# Nanobody variants against a GntR-type protein

The target is an HTH GntR-type domain-containing protein from Rhodobacterales.

Target sequence: MKPKIDTPEIYEDLRNKLMTAYFKQGQKLKPSELTEHYSCSVNTIRETLFRLSTVGLVTAEEQRGFRSSPVSRQRQHDLTNFRITLEQQGVLQSMRNGGIEWEARLTASHHKLSHIESRISKTGDVVPVITPWCAAEWEFHETLVSASDSPVLRETFRSVYDQFRQQLVSPEHNYGFLEGNIVEHKRIVDAALTGNVDEVCVAIYDHLRRNLIRD

Starting nanobody, numbered sequentially rather than by an antibody scheme: QVQLVESGGGSVQAGGSLRLSCAASGRTPSTYDFAWFRQAPGKERENVAVIRSLADNTYYAESVKGRFTISRDNAKNTVYLQMNSLKPEDTAVYYCAASYNLSGPIPSPSDYRYWGQGTQVTVSS

Predicted structure:
């Protein structure tokens, strides 16, 4: 059964597919196939793909169509630098503004992510659980910045995070999974919950710095 | 509104080959993602292979990579699983499943709406 899907749901479904390796990086996105898949007008699909291009998940080439955005070491570096800045500032604001409810959410999201990642380490294969893993990954990092009093910071973090994930979700990067992330996430949580502002910033940098260009 | 019927199961010696077929009928089967799952006695159902409607790629579980090939023939609305170099560990009931997947590349068994009846594959040593 193929229910009618409204435009916001089509947008979210395509966004999720772009961030979870449904499409190969750089794959051409054909409006005719998407129109048939979603049972909608071609104008709806073109509008949706254009919206995704404005947030960097789709590349729109004049008269050449749409593609899932390609991998680029320079783009990965730029996104990583900005993600580090946003996440550091966001968690510092969360630590100032958040209370027991924020700490409870952070602990819960970390536990969920740690559980899923431990299972991946035992099986050696992320792909069967990539969707719930990506959701738990987002929830954890979103929670870190969630008590920030800057809606612009939180919205910008979502956009930068999504583009960052798209760069990594491929077989070549093990879909962004590394066993070392488990220890790194714990280091961040421990620093945040103990109020150690210097350590939380170092932990975030150390967690992400491998995605920077090195000489 | 999609019905799935598996065929091609049976018994085979280790090292042998089998080809499973999943005939899909109903409304617009070509727009669905298809998967093969298997379930051995006492174990949870596991994903074996996935073929997608919107992408040119496939997924295989590590335990079958290089030995199994999923393919589809949209003109016949049929999905195939070619199983080569079979091992006793491949013994299971194999299920064909279909989903109109609104998220991610590999849904869990609960995300698949349509299931076949299953076909037994037995690999003897």

All structures and binding outcomes here come from calculation, not from experiment.

## CDR3 and position 54 of CDR2

The first mutant is Leu102→Phe/Pro105→Lys, both in CDR3. In the starting design, which serves as the parent, Leu102 grazes target Asp13 and Lys17, and Pro105 rests against target Ile130. Predicted binding is weaker. The mutant cannot be placed reliably on the target, so there are no contacts to show which change is responsible.

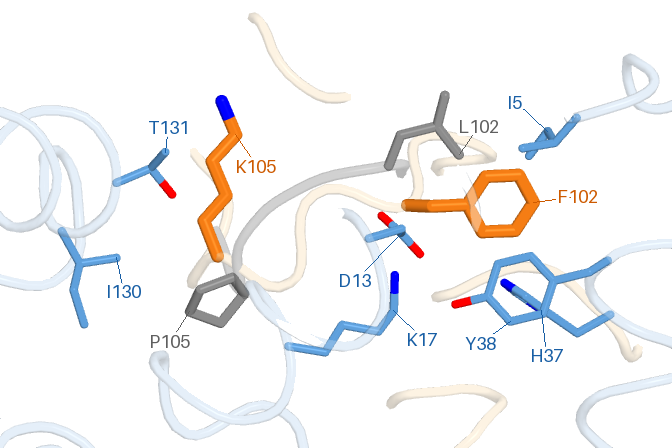
Leu102→Phe/Pro105→Lys, with old side chains in gray, new ones in orange and target residues, including Asp13, Lys17 and Ile130, in blue. Throughout, dashed lines are the polar contacts of just the one model drawn; the text follows the consensus of the predictions, so the two can differ.

Next comes Leu54→Phe/Ala55→Pro/Ile106→Phe. Leu54, in CDR2, nestles among target Lys17, Tyr22, Phe23, Glu33, Leu34 and His37, and its backbone hydrogen-bonds to target Tyr22 and Gln27. Ala55 also meets Tyr22, while Ile106 lies against target Val127 and Pro128. The calculation disfavors the combination and yields no dependable structure. A phenyl ring may crowd the pocket around position 54, or proline may strain the loop.

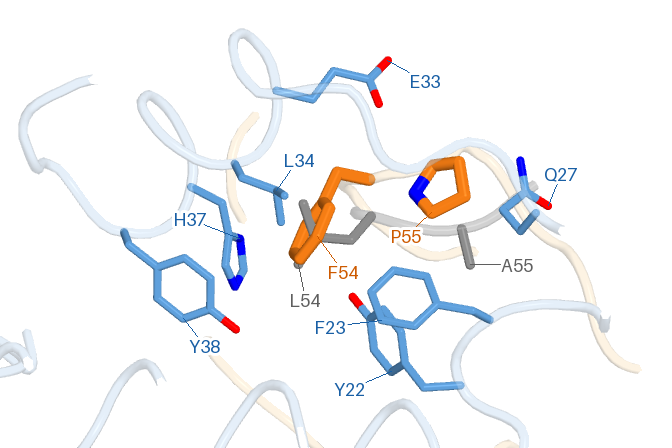
Leu54→Phe and Ala55→Pro beside target Tyr22, Phe23, Leu34 and His37.

Leu54→Lys/Tyr100→Arg replaces the same leucine along with a CDR3 tyrosine that contacts target Lys2, Ile5 and His37 and hydrogen-bonds to the His37 backbone. Predicted affinity falls, and the binding mode becomes uncertain. Burying a positive charge beside target Lys17 is probably costly, though losing the tyrosine ring could matter as much.

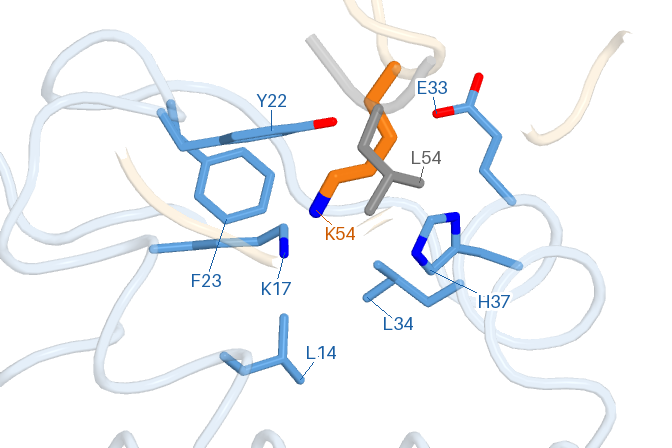
Leu54→Lys overlaid on the parent's pose, among target Lys17, Tyr22, Phe23 and Leu34.

Leu54→Gln/Tyr100→Asp puts a neutral amide in the leucine's pocket and a short acid where the tyrosine meets target Ile5 and His37. This pair is predicted to diminish binding. No clear arrangement emerges, but both changes give up nonpolar surface that the interface likely needs.

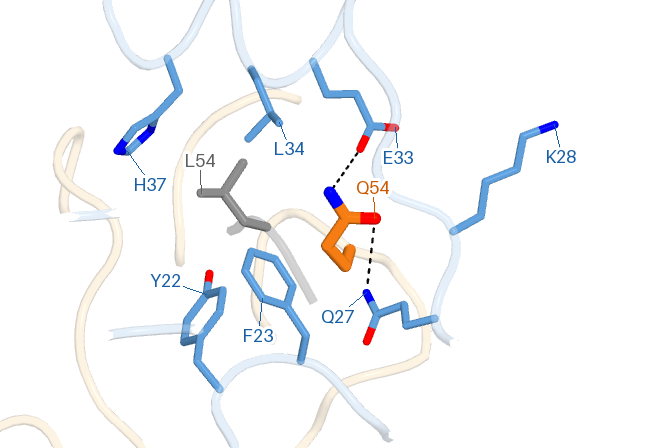
Leu54→Gln with target Tyr22, Phe23, Gln27 and Leu34.

In Leu54→Phe/Pro105→Asp, the pocket leucine changes together with the proline that covers target Ile130. Predicted affinity decreases. Without a trustworthy model of the complex, excess bulk at 54 and a charge beside Ile130 are both plausible causes.

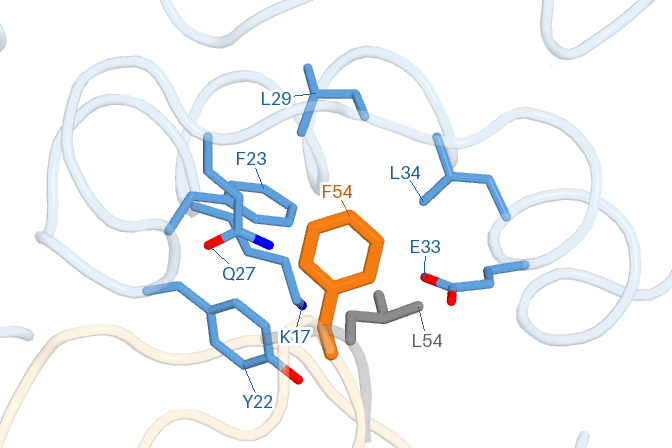
Leu54→Phe superimposed on the parent's pose, near target Lys17, Tyr22, Phe23 and Leu34.

## CDR3 positions 102 to 106

Pro105→Ala/Ile106→Phe alters the two residues lying on target Val127, Pro128 and Ile130. Predicted binding is about the same, and the parent is kept. Ala105 now contacts target Tyr22, while Phe106 reaches target Val127, Ile130 and Tyr175. The larger ring may make up for the proline by taking over its contact with Ile130.

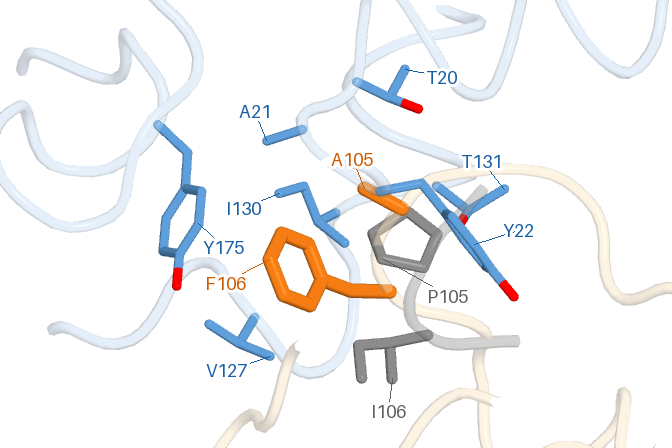
Pro105→Ala/Ile106→Phe with target Tyr22, Val127, Ile130 and Tyr175.

Gly104→Asn adds a side chain where the loop skims target Thr20, Tyr22 and Thr131. The change is disfavored by the calculation, which finds no convincing placement for the mutant. The loop may need glycine's small size or backbone freedom to pass this close to the target.

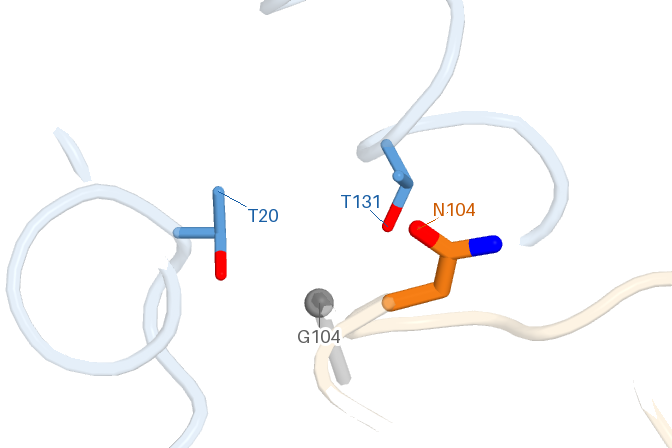
Gly104→Asn laid onto the parent's pose, next to target Thr20 and Thr131.

Leu102→Arg changes only the leucine that brushes target Asp13 and Lys17. Predicted affinity falls, and the complex is poorly defined. Arginine could in principle pair with Asp13, but its length and the nearby positive charge of Lys17 may outweigh that.

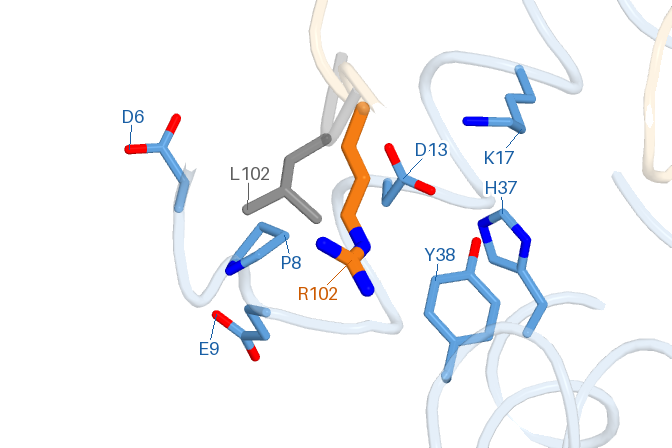
Leu102→Arg near target Glu9, Asp13 and Lys17.

Ala55→Pro/Leu102→Arg/Ser103→Asn combines that arginine with changes to the alanine on target Tyr22 and to a serine in light contact with target Asn16, Lys17 and Thr131. Predicted binding is weaker, with no reliable geometry to inspect. Arg102 is unfavorable alone and may be explanation enough, so little can be said of the other two changes.

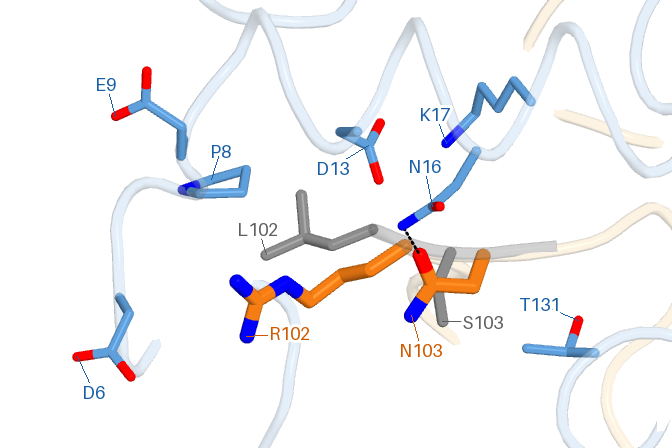
Leu102→Arg and Ser103→Asn with target Asp13, Asn16, Lys17 and Thr131.

## CDR1 and CDR2

Tyr59→Thr shortens a CDR2 residue that makes no consistent contact with the target. The change is predicted to diminish binding and leaves the nanobody's position in doubt. Contacts do not explain this result, although the tyrosine might support the nanobody's own loops.

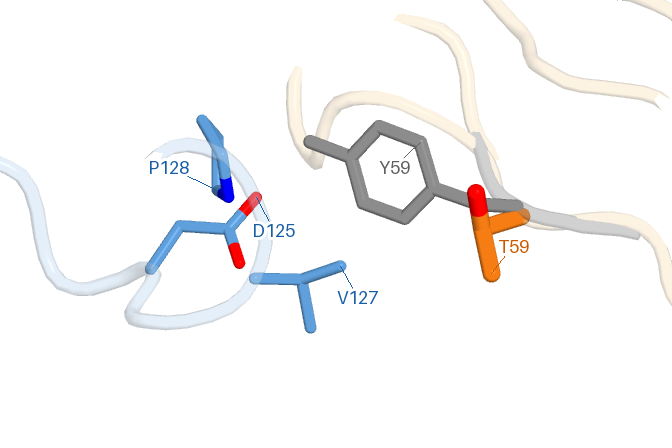
Tyr59→Thr overlaid on the parent's pose, with target Asp125, Val127 and Pro128.

Thr31→Leu/Leu54→Arg changes a CDR1 threonine at the fringe of target Lys2, Glu36 and His37, along with the pocket leucine. Predicted affinity decreases, and no binding mode stands out. Arginine probably suits the largely nonpolar pocket poorly, but its effect cannot be separated from that of Leu31.

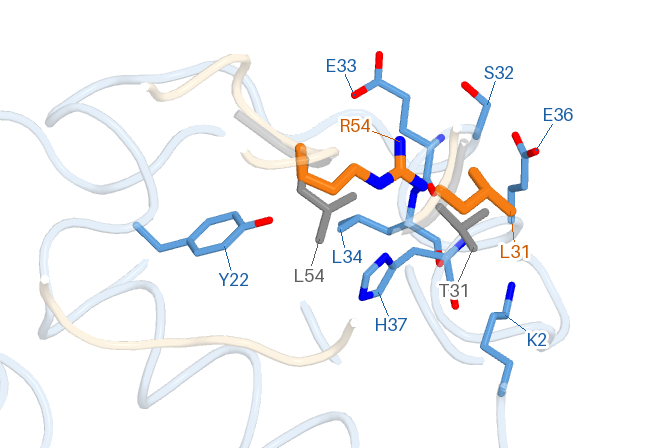
Thr31→Leu/Leu54→Arg set on the parent's pose, near target Lys2, Tyr22, Glu36 and His37.

Ser30→Asp replaces a CDR1 serine that only just reaches target Glu36. The calculation disfavors it. The structure is too uncertain to read, but repulsion between neighboring carboxylates is a reasonable guess.

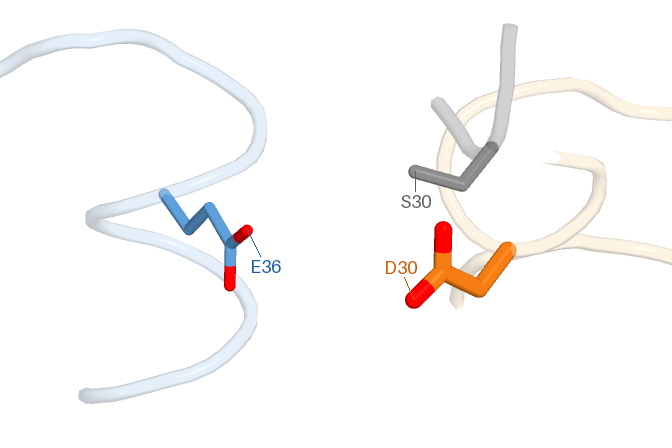
Ser30→Asp and target Glu36.

Ser53→Ala/Ala55→Gly trims the residues on either side of Leu54. Ser53 has glancing contact with target Tyr22 and His37, and Ala55 leans on Tyr22. Predicted affinity rises, and this mutant becomes the parent. Ala53 sits much as the serine does, but Gly55 trades the Tyr22 contact for a backbone hydrogen bond to target Glu33, and binder Asn57 gains a hydrogen bond to target Gln27. Glycine may let the loop settle closer, although neither change is tested alone.

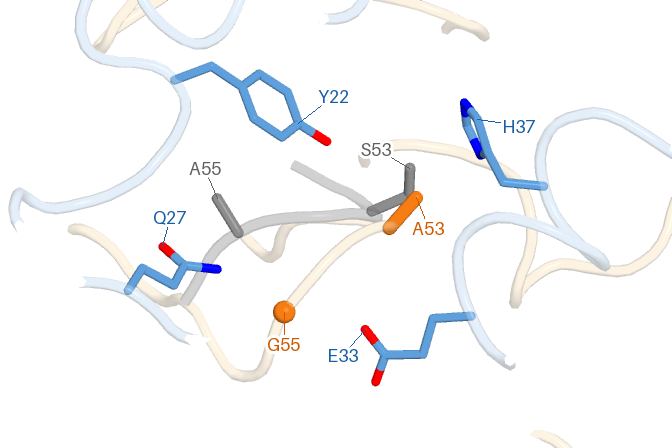
Ser53→Ala/Ala55→Gly with target Tyr22, Gln27, Glu33 and His37.

## Around target Lys17

Leu102→Ser changes a residue whose backbone, in the current parent, hydrogen-bonds to target Lys17. Predicted binding is stronger, and Ser102 is carried forward. The backbone bond persists and no new contact appears, so the reason is not evident. A small polar side chain may simply sit more comfortably than leucine beside this charged patch.

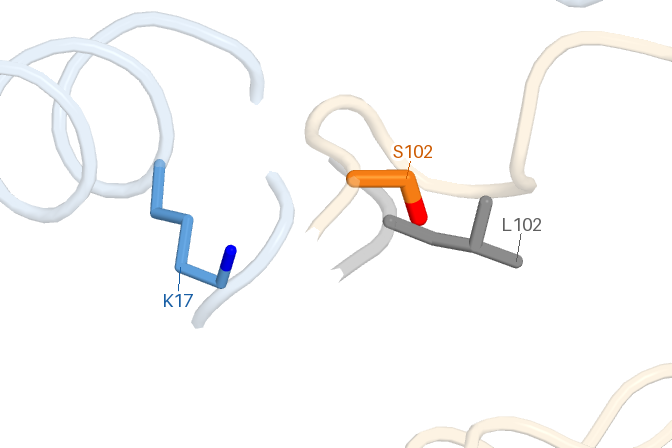
Leu102→Ser beside target Lys17.

Ser103→Thr adds a methyl group to a serine that now hydrogen-bonds to target Thr131. The change is predicted to boost binding and joins the parent. Thr103 keeps that bond, adds another to Thr131 through its backbone, and presses against target Asn16 and Lys17. Elsewhere, binder Arg27 gains a hydrogen bond to the target Met1 backbone, while binder Thr31 and Asn57 lose their packing against target Glu36 and Lys24, and Tyr100 loses its bond to the target His37 backbone. The closer fit at 103 seems to outweigh these losses.

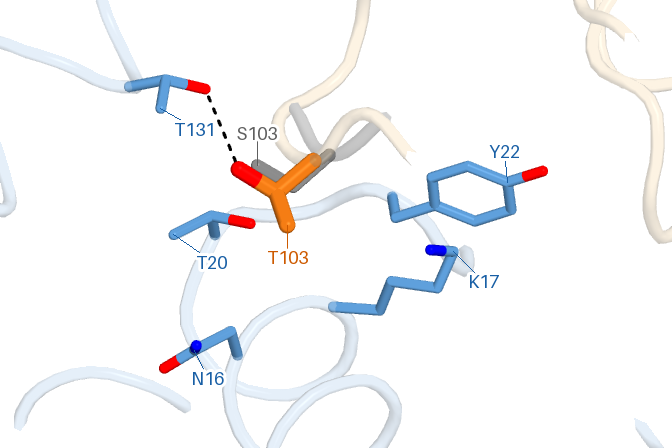
Ser103→Thr with target Asn16, Lys17 and Thr131.

Phe34→Met/Leu54→Ile/Thr103→Phe spans all three loops. Binder Phe34 has no lasting target contact, Leu54 fills the pocket at target Tyr22 and Phe23, and Thr103 bridges target Asn16, Lys17 and Thr131. Predicted affinity increases, and all three changes are kept.

Met34 stays off the target. Ile54 retains the leucine's contacts except for target Glu33, and Phe103 gives up the hydrogen bonds to spread across target Asp13, Asn16, Lys17 and Thr131. Binder Thr31, Asn57 and Pro105 pick up contacts with target His37, Lys24 and Val127, respectively, while binder Arg27 leaves target Met1 and Asn57 loses a bond to the target Tyr22 backbone. Broader packing at 103 with an aliphatic residue still in the pocket could explain the gain, but no single change can be credited.

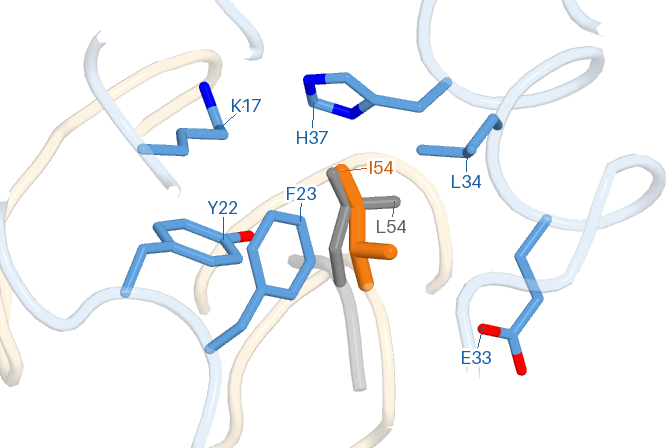
Leu54→Ile among target Lys17, Tyr22, Phe23, Leu34 and His37.

## Serines in CDR1 and CDR3

Ser30→Arg replaces a serine that, in this parent, hydrogen-bonds to target Glu36. Predicted affinity is essentially unchanged, so Ser30 stays. Arg30 lies along target Glu33 and Glu36, forms a salt bridge with Glu33 and bonds through its backbone to target His37. The cost of desolvating and ordering a long side chain may cancel what these contacts offer.

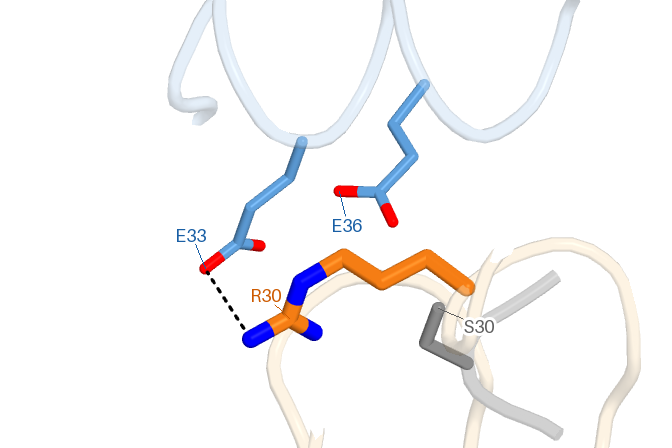
Ser30→Arg with target Glu33 and Glu36.

Ser102→Thr adds a branch to the serine whose backbone bonds to target Lys17. Predicted binding is weaker, and the change is dropped. The bond survives and binder Asp33 gains packing against target Tyr22, so the contacts do not account for the decline. Branching next to the backbone may suit the loop's shape less well.

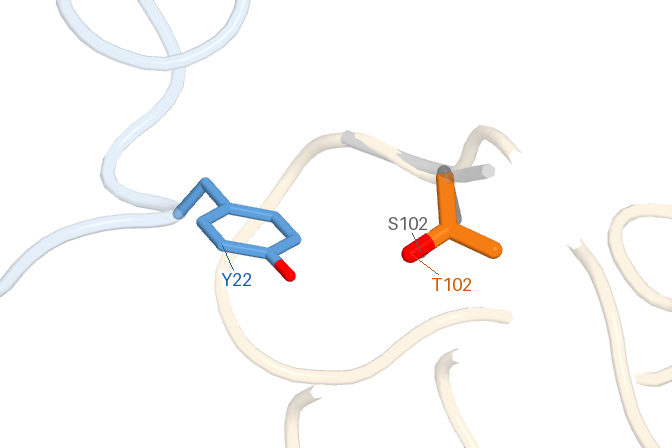
Ser102→Thr, shown with target Tyr22.

## The whole interface

The best design carries Phe34→Met/Ser53→Ala/Leu54→Ile/Ala55→Gly/Leu102→Ser/Ser103→Phe. Its predicted binding is far stronger than that of the starting nanobody, and its interface is modelled with confidence.

Final sequence: QVQLVESGGGSVQAGGSLRLSCAASGRTPSTYDMAWFRQAPGKERENVAVIRAIGDNTYYAESVKGRFTISRDNAKNTVYLQMNSLKPEDTAVYYCAASYNSFGPIPSPSDYRYWGQGTQVTVSS

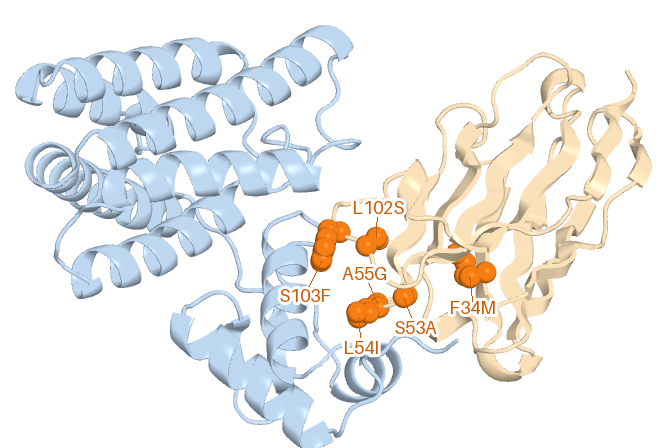
The final complex, with the target in pale blue, the binder in pale orange and side chains that differ from the start as orange spheres.

Against this target, the predictions favor a medium-sized aliphatic residue, leucine or isoleucine, at binder position 54, enclosed by target Lys17, Tyr22, Phe23, Leu34 and His37. Small neighbors, Ala53 and Gly55, are favored as a pair, and binder Asp33 and Arg52 also engage target Tyr22. Every mutant with an aromatic, polar or charged residue at 54 is disfavored, though each carries another change too.

In CDR3, the favored design keeps Tyr100 against target Ile5 and His37, while Asn101 hydrogen-bonds to target Asp13, Lys17 and His37. Position 102 does best with small, unbranched serine, and 104 prefers glycine to asparagine. Between them, position 103 has room for more packing surface against target Asn16 and Lys17, from threonine or, alongside other changes, phenylalanine. Nonpolar residues at 105 and 106 cover target Val127 and Ile130, with some latitude in shape.

In CDR1, small hydroxyl-bearing residues at 28, 30 and 31 meet target Glu36, and an added salt bridge from position 30 brings no predicted gain. The changes most clearly worth avoiding are those the calculation disfavors on their own: aspartate at 30, threonine at 59, arginine or threonine at 102, and asparagine at 104.